Interviewer: The target is a bacterial DUF985 domain-containing protein: MNTDARRWIERLQLAPHPEGGYYREIYHSPRYLCDPATIAAYGGARRSATSIYFLLPQGDVSRLHRLRSDELWYFHYGRPLIVHLFHADGRYEARELGLPDAPGREPQVLVPAGTIFGAELIPGEGAAFALVGCMVTPGFDFQDFELVSREEVAPRFPDQKDVIARLT

The starting minibinder has 86 residues: SNYFIETEDVEAYKKEFYEEHPELAEKLGEGQVERLVLADLILKDQGLSTDEEIDEFFTVKEMKRQVKLVRAIENGDEDAIDEFLQ

The two are predicted to dock like this:
Amino acid sequence: MNTDARRWIERLQLAPHPEGGYYREIYHSPRYLCDPATIAAYGGARRSATSIYFLLPQGDVSRLHRLRSDELWYFHYGRPLIVHLFHADGRYEARELGLPDAPGREPQVLVPAGTIFGAELIPGEGAAFALVGCMVTPGFDFQDFELVSREEVAPRFPDQKDVIARLT
Amino acid sequence: SNYFIETEDVEAYKKEFYEEHPELAEKLGEGQVERLVLADLILKDQGLSTDEEIDEFFTVKEMKRQVKLVRAIENGDEDAIDEFLQ
Repeated sequence: MNTDARRWIERLQLAPHPEGGYYREIYHSPRYLCDPATIAAYGGARRSATSIYFLLPQGDVSRLHRLRSDELWYFHYGRPLIVHLFHADGRYEARELGLPDAPGREPQVLVPAGTIFGAELIPGEGAAFALVGCMVTPGFDFQDFELVSREEVAPRFPDQKDVIARLT
Repeated sequence: SNYFIETEDVEAYKKEFYEEHPELAEKLGEGQVERLVLADLILKDQGLSTDEEIDEFFTVKEMKRQVKLVRAIENGDEDAIDEFLQ
């Protein structure tokens, strides 16, 4: 691992994430939502929001996964990322996350609930890592987290086989 | 009912559960104890006590499973608790 990436992981007290990369929860709401609609959708109560630091070092990826909630990715520092969205309707979308220093690059990206997604650093640019914020609402719980296999996604997205191979 | 549960109430109930059922809490694990406590707090917040009320309110299989465990513990139903742990 790059020396600068390791330094940031240590200073921010980040731990490995099952999707890849490193994270720490920095906020969770003081309340759980327990209304009938939330319980029906999630099978239990959920915090109204959670937020993490997420660091993706060079040589690692955010593997394809999905949640039951919306997730906002906020660029903080480092190399720009591509967030790859595999929508339920079969539409593929690539979003560049970073400083708005190139066309189509934005410092915030929304991943809608239920969308299969992953991320990777944009090759050949800048620092050896990226630091982002990820906010999930209703809040993150590992019960909602699903890594998605190549077998599930590849038949539905035949034009994205190379992306899928890199993120599975 | 207000459809919110405060973190401080969850933590207080978890502490009580560990004190009252230390062996069961260890077998269940921290995450399962929290799910159980949340289910119990929802029952209390909604004032649900009969099977009909509970079935009408909780339509999700996993939530019904948690509520069954809450009731098994309340009733001292060791066979139902053991079944859950399997």

Where do they meet?

Designer: Binder residues Y3 to T7 run alongside target P30 to C34, joined by backbone hydrogen bonds. Binder L38 and I42 rest against target Y32 and C34 respectively, while binder F57, F58, V60 and M63 cover the target stretch from P36 to G44. All structures and outcomes here are computed, and no experiment supports them.

Interviewer: What does the binder mutation V60->Y do?

Designer: It ranks lower than the parent sequence, meaning the best design so far. Valine sits in a loop against target A40 and G43. With tyrosine, the modelled arrangement is too uncertain to read, though the ring may be too bulky.

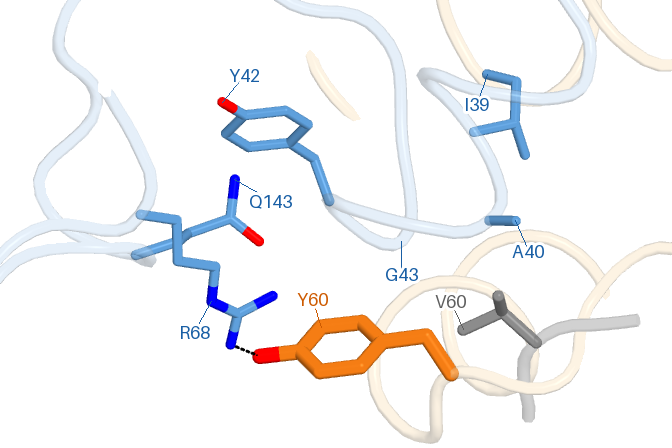
V60->Y is shown with the old side chain gray, the new one orange, and target residues including A40 and G43 blue. Throughout, dashed lines are the polar contacts of just the one model drawn; the text counts only contacts that most of the models share.

Interviewer: And E6->Y, in the binder's strand?

Designer: Predicted affinity is about unchanged, so glutamate stays. Tyrosine gives up the salt bridge to target R31 but still lies against it, suggesting that the charge pair is dispensable.

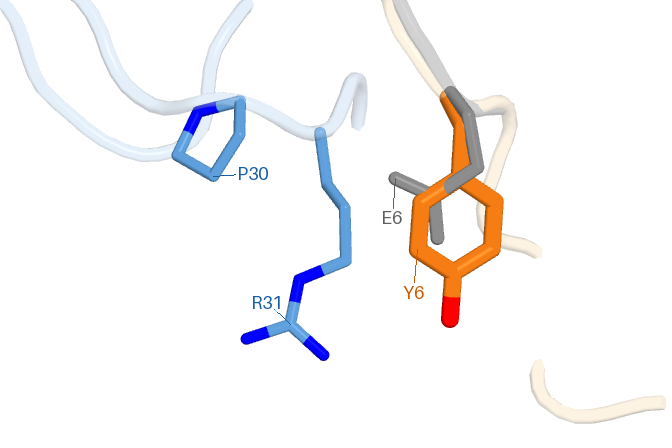
E6->Y is shown beside target P30 and R31.

Interviewer: What about its neighbor, I5->Q?

Designer: That is computed to be unfavorable. Isoleucine makes a backbone hydrogen bond with target Y32 and touches both Y32 and C34. The glutamine variant has no reliable placement; a polar amide probably suits this hydrophobic patch poorly.

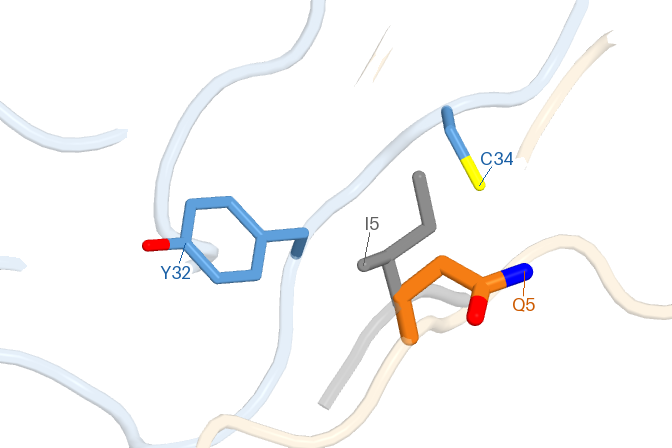
I5->Q appears with target Y32 and C34.

Interviewer: How does E34->Y fare, in the binder's third helix?

Designer: Predicted affinity falls. Glutamate only grazes target Y32, and the tyrosine variant gives no dependable geometry, so the contacts leave the loss unexplained.

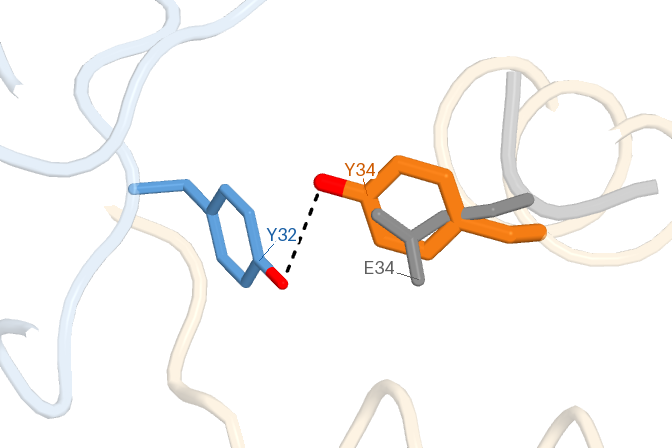
Binder E34->Y is drawn near target Y32.

Interviewer: And E34->D?

Designer: It ranks level with the parent sequence and is not kept. The shorter acid has no consistent contact with the target, but there is little contact to lose.

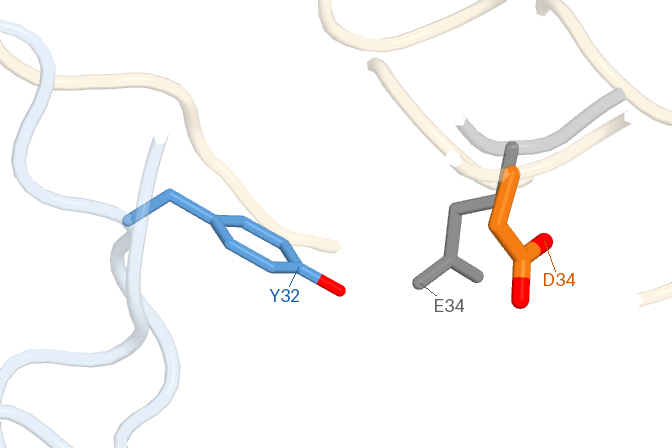
Binder E34->D is shown with target Y32.

Interviewer: What happens with T7->E?

Designer: Predicted affinity rises, and this becomes the parent sequence. Threonine, in the first helix, hydrogen-bonds to target R47 and the backbone of P30. Glutamate gives up the side-chain bond to P30 but keeps the backbone pairing and packing there. It forms a salt bridge with target R47 and a hydrogen bond to H28, which likely outweigh binder E6 no longer packing against target R31.

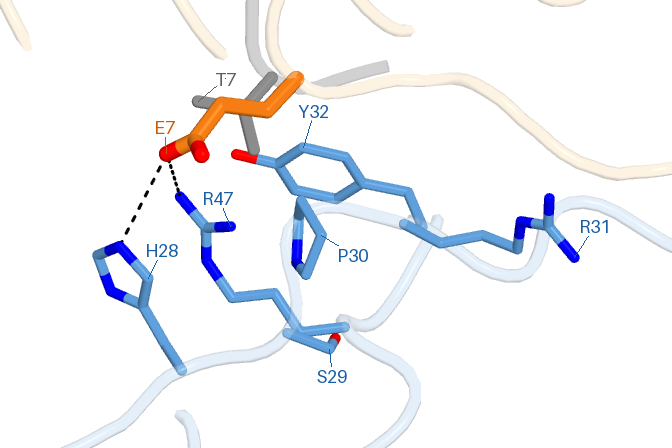
T7->E appears among target residues including H28, P30 and R47.

Interviewer: What does E6->D do on that background?

Designer: The ranking hardly moves, and E6 stays. Either acid forms the salt bridge to target R31, so length seems unimportant here.

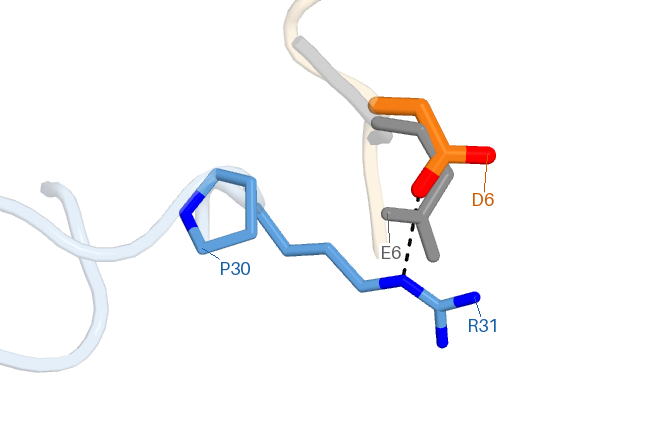
E6->D is drawn beside target P30 and R31.

Interviewer: And F57->Y, in the fourth helix?

Designer: The mutation is computed to be favorable and is carried forward. The ring still rests on target P36, and tyrosine adds a hydrogen bond to the backbone of target C34. Its hydroxyl plausibly supplies a polar anchor without sacrificing packing.

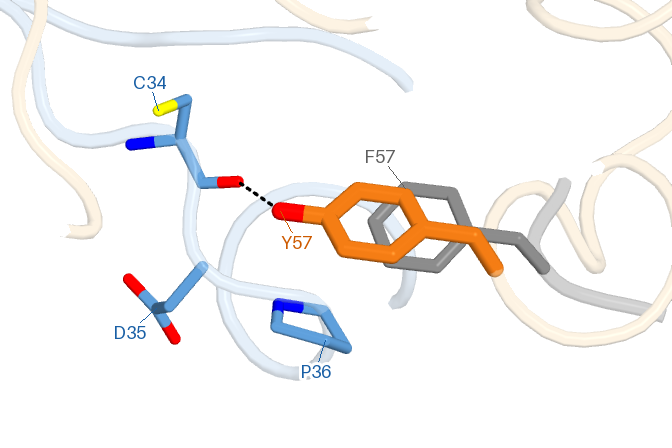
F57->Y is shown with target C34, D35 and P36.

Interviewer: How about V60->F?

Designer: This variant ranks lower. Phenylalanine touches target G43 but loses valine's contact with A40. As with tyrosine, a large ring seems a poor fit.

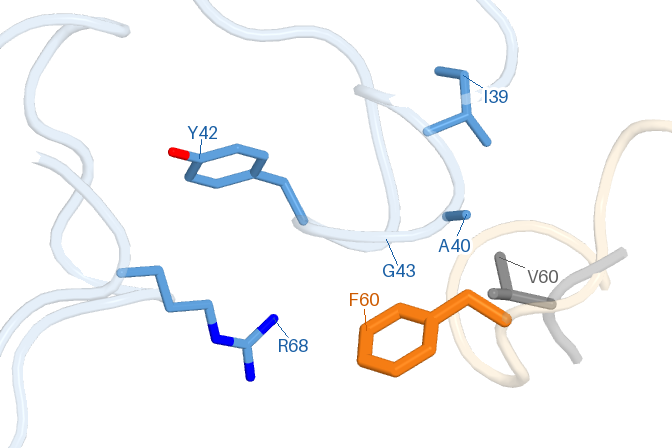
V60->F appears near target residues including I39, A40 and G43.

Interviewer: What follows from E7->Y?

Designer: Predicted affinity falls. Tyrosine keeps the backbone bond and packing with target P30, but merely leans on target R47. The salt bridge and the hydrogen bond to target H28 disappear, supporting the idea that the carboxylate matters.

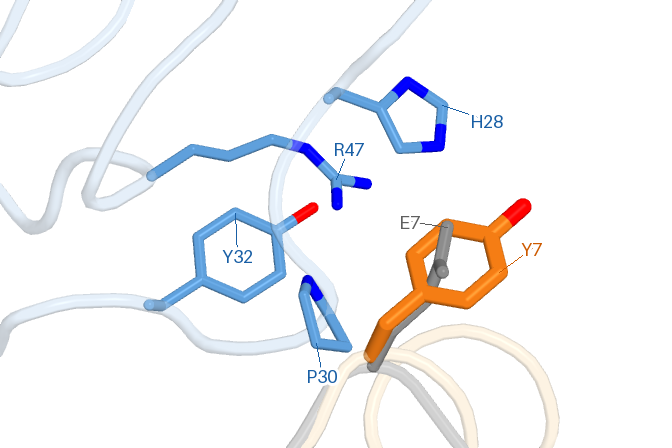
E7->Y is drawn with target H28, P30, Y32 and R47.

Interviewer: And V60->I?

Designer: It ranks far lower, so valine remains. Isoleucine touches the same target residues, A40 and G43, and the contacts do not explain such a large drop. Tight space is one possibility, since every replacement tried here is larger.

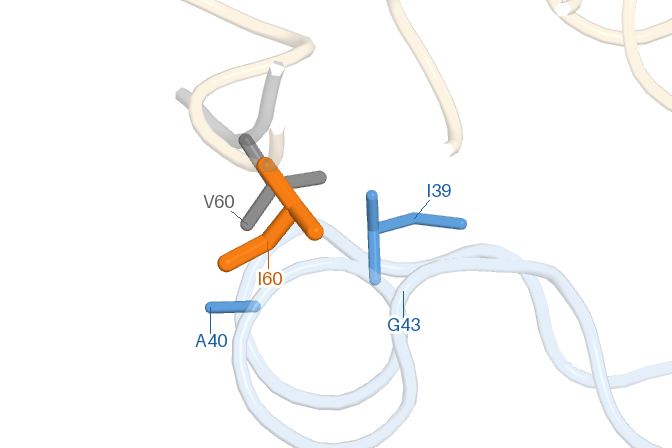
V60->I is shown beside target I39, A40 and G43.

Interviewer: What about E6->D now that binder Y57 is present?

Designer: Again it is computed to be neutral, and the parent sequence stands. The salt bridge to target R31 persists with the shorter side chain.

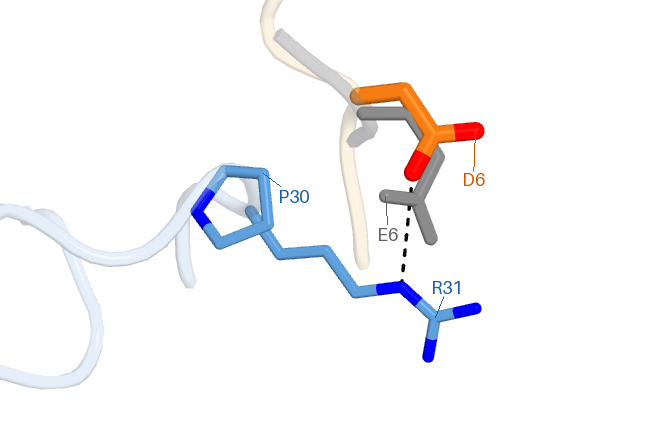
E6->D appears with target P30 and R31.

Interviewer: How does I5->D fare?

Designer: Predicted affinity falls sharply. In the parent sequence, isoleucine pairs with the backbone of target Y32 and covers C34. Aspartate leaves the bound arrangement unresolved. Taken with glutamine, this suggests a need for a nonpolar side chain, with burial of a charge especially costly.

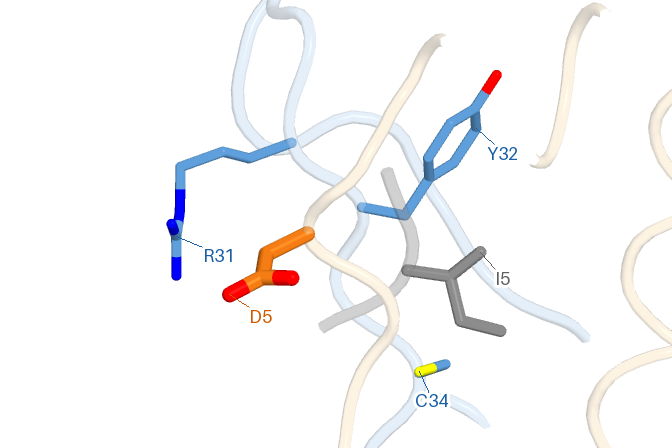
I5->D is drawn near target R31, Y32 and C34.

Interviewer: And M63->H, in the fifth helix?

Designer: It is computed to be unfavorable. Histidine keeps methionine's contacts with target I39, G43 and G44 and adds hydrogen bonds to the glycine backbones, while binder Y57 gains contact with target I39. Those additions do not account for the decline, though stripping water from a polar ring may cost more than the bonds repay.

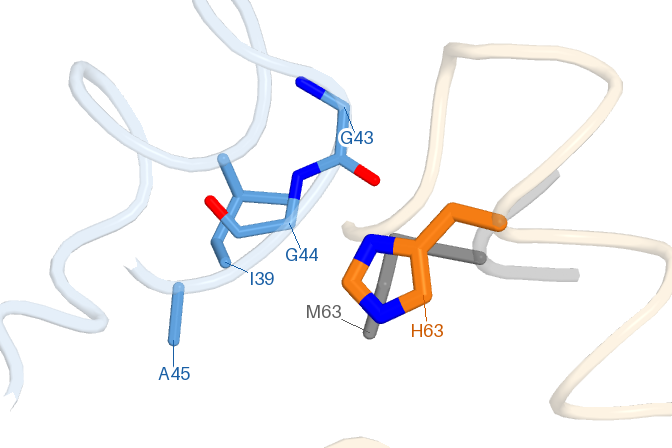
M63->H is shown with target I39, G43, G44 and A45.

Interviewer: What does F4->I do in the strand?

Designer: It ranks higher and joins the parent sequence. Isoleucine keeps contact with target R31 and loses that with L33, while binder Y3 gains packing against target C34. A beta-branched residue favors strand geometry, which may help seat this segment.

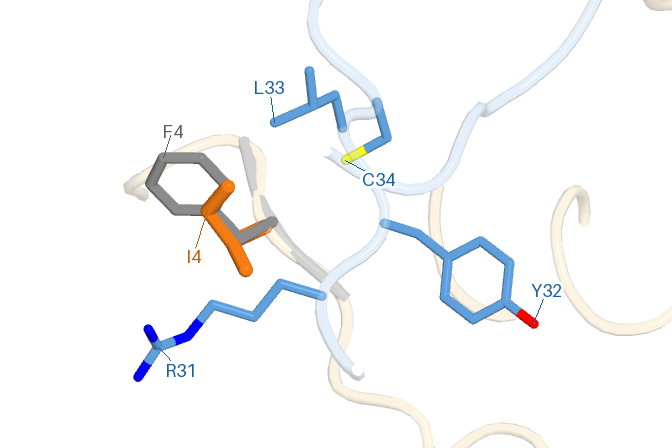
F4->I appears alongside target R31, Y32, L33 and C34.

Interviewer: And M63->A?

Designer: Predicted affinity rises greatly, and the mutation is kept. Alanine touches only target G43, giving up I39 and G44, and binder V60 also loses target G43. However, binder R35 now meets target Q143, binder Y57 reaches target I39, and binder E62 touches target G43. Removing bulk may let the surrounding helices settle against the target, which would also fit the result with histidine.

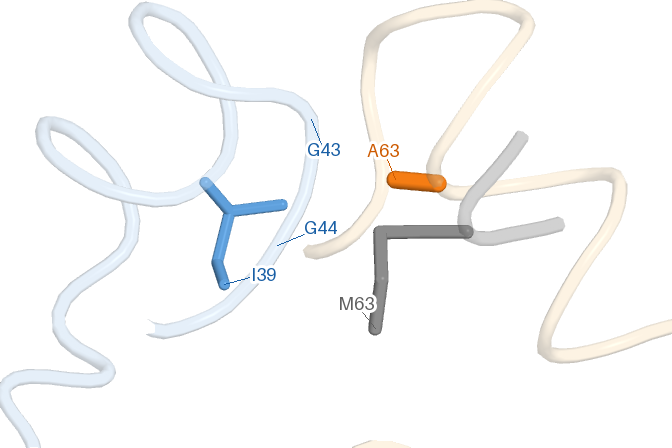
M63->A is drawn beside target I39, G43 and G44.

Interviewer: Which design ranks highest overall?

Designer: The variant F4->I + T7->E + F57->Y + M63->A ranks far higher than the start, and its interface is predicted with confidence. Its sequence is: SNYIIEEEDVEAYKKEFYEEHPELAEKLGEGQVERLVLADLILKDQGLSTDEEIDEYFTVKEAKRQVKLVRAIENGDEDAIDEFLQ

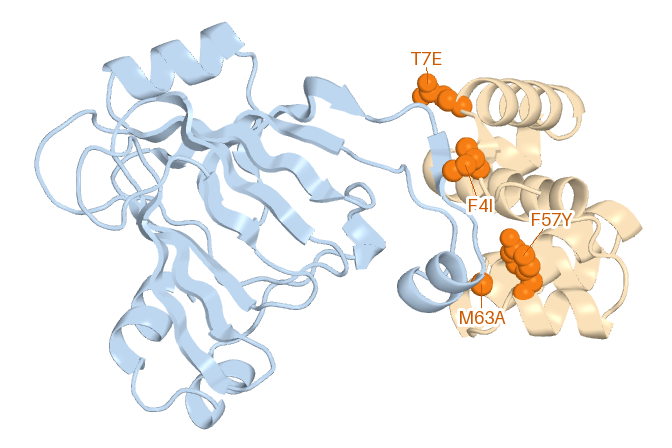
The whole final complex shows the target pale blue, the binder pale orange, and side chains that differ from the start as orange spheres.

Interviewer: What does this target want from a binder?

Designer: The predictions favor backbone pairing from binder positions 3, 5 and 7 to target C34, Y32 and P30. Along that segment, they prefer isoleucine at 4 and 5, and glutamate at 7 to reach target H28 and R47. Binder position 6 accepts either acid or tyrosine. Nonpolar binder V10, L38 and I42 cover the patch around target Y32 and C34, though no variant tests them.

Further along the binder, the predictions favor tyrosine at 57, combining ring packing with a hydrogen bond to the target backbone. Facing target A40 and G43, they prefer compact side chains: valine at 60 and alanine at 63. They disfavor polar or charged residues at binder position 5, tyrosine at 7 or 34, and bulk at 60 or 63, even where a larger side chain makes more contacts.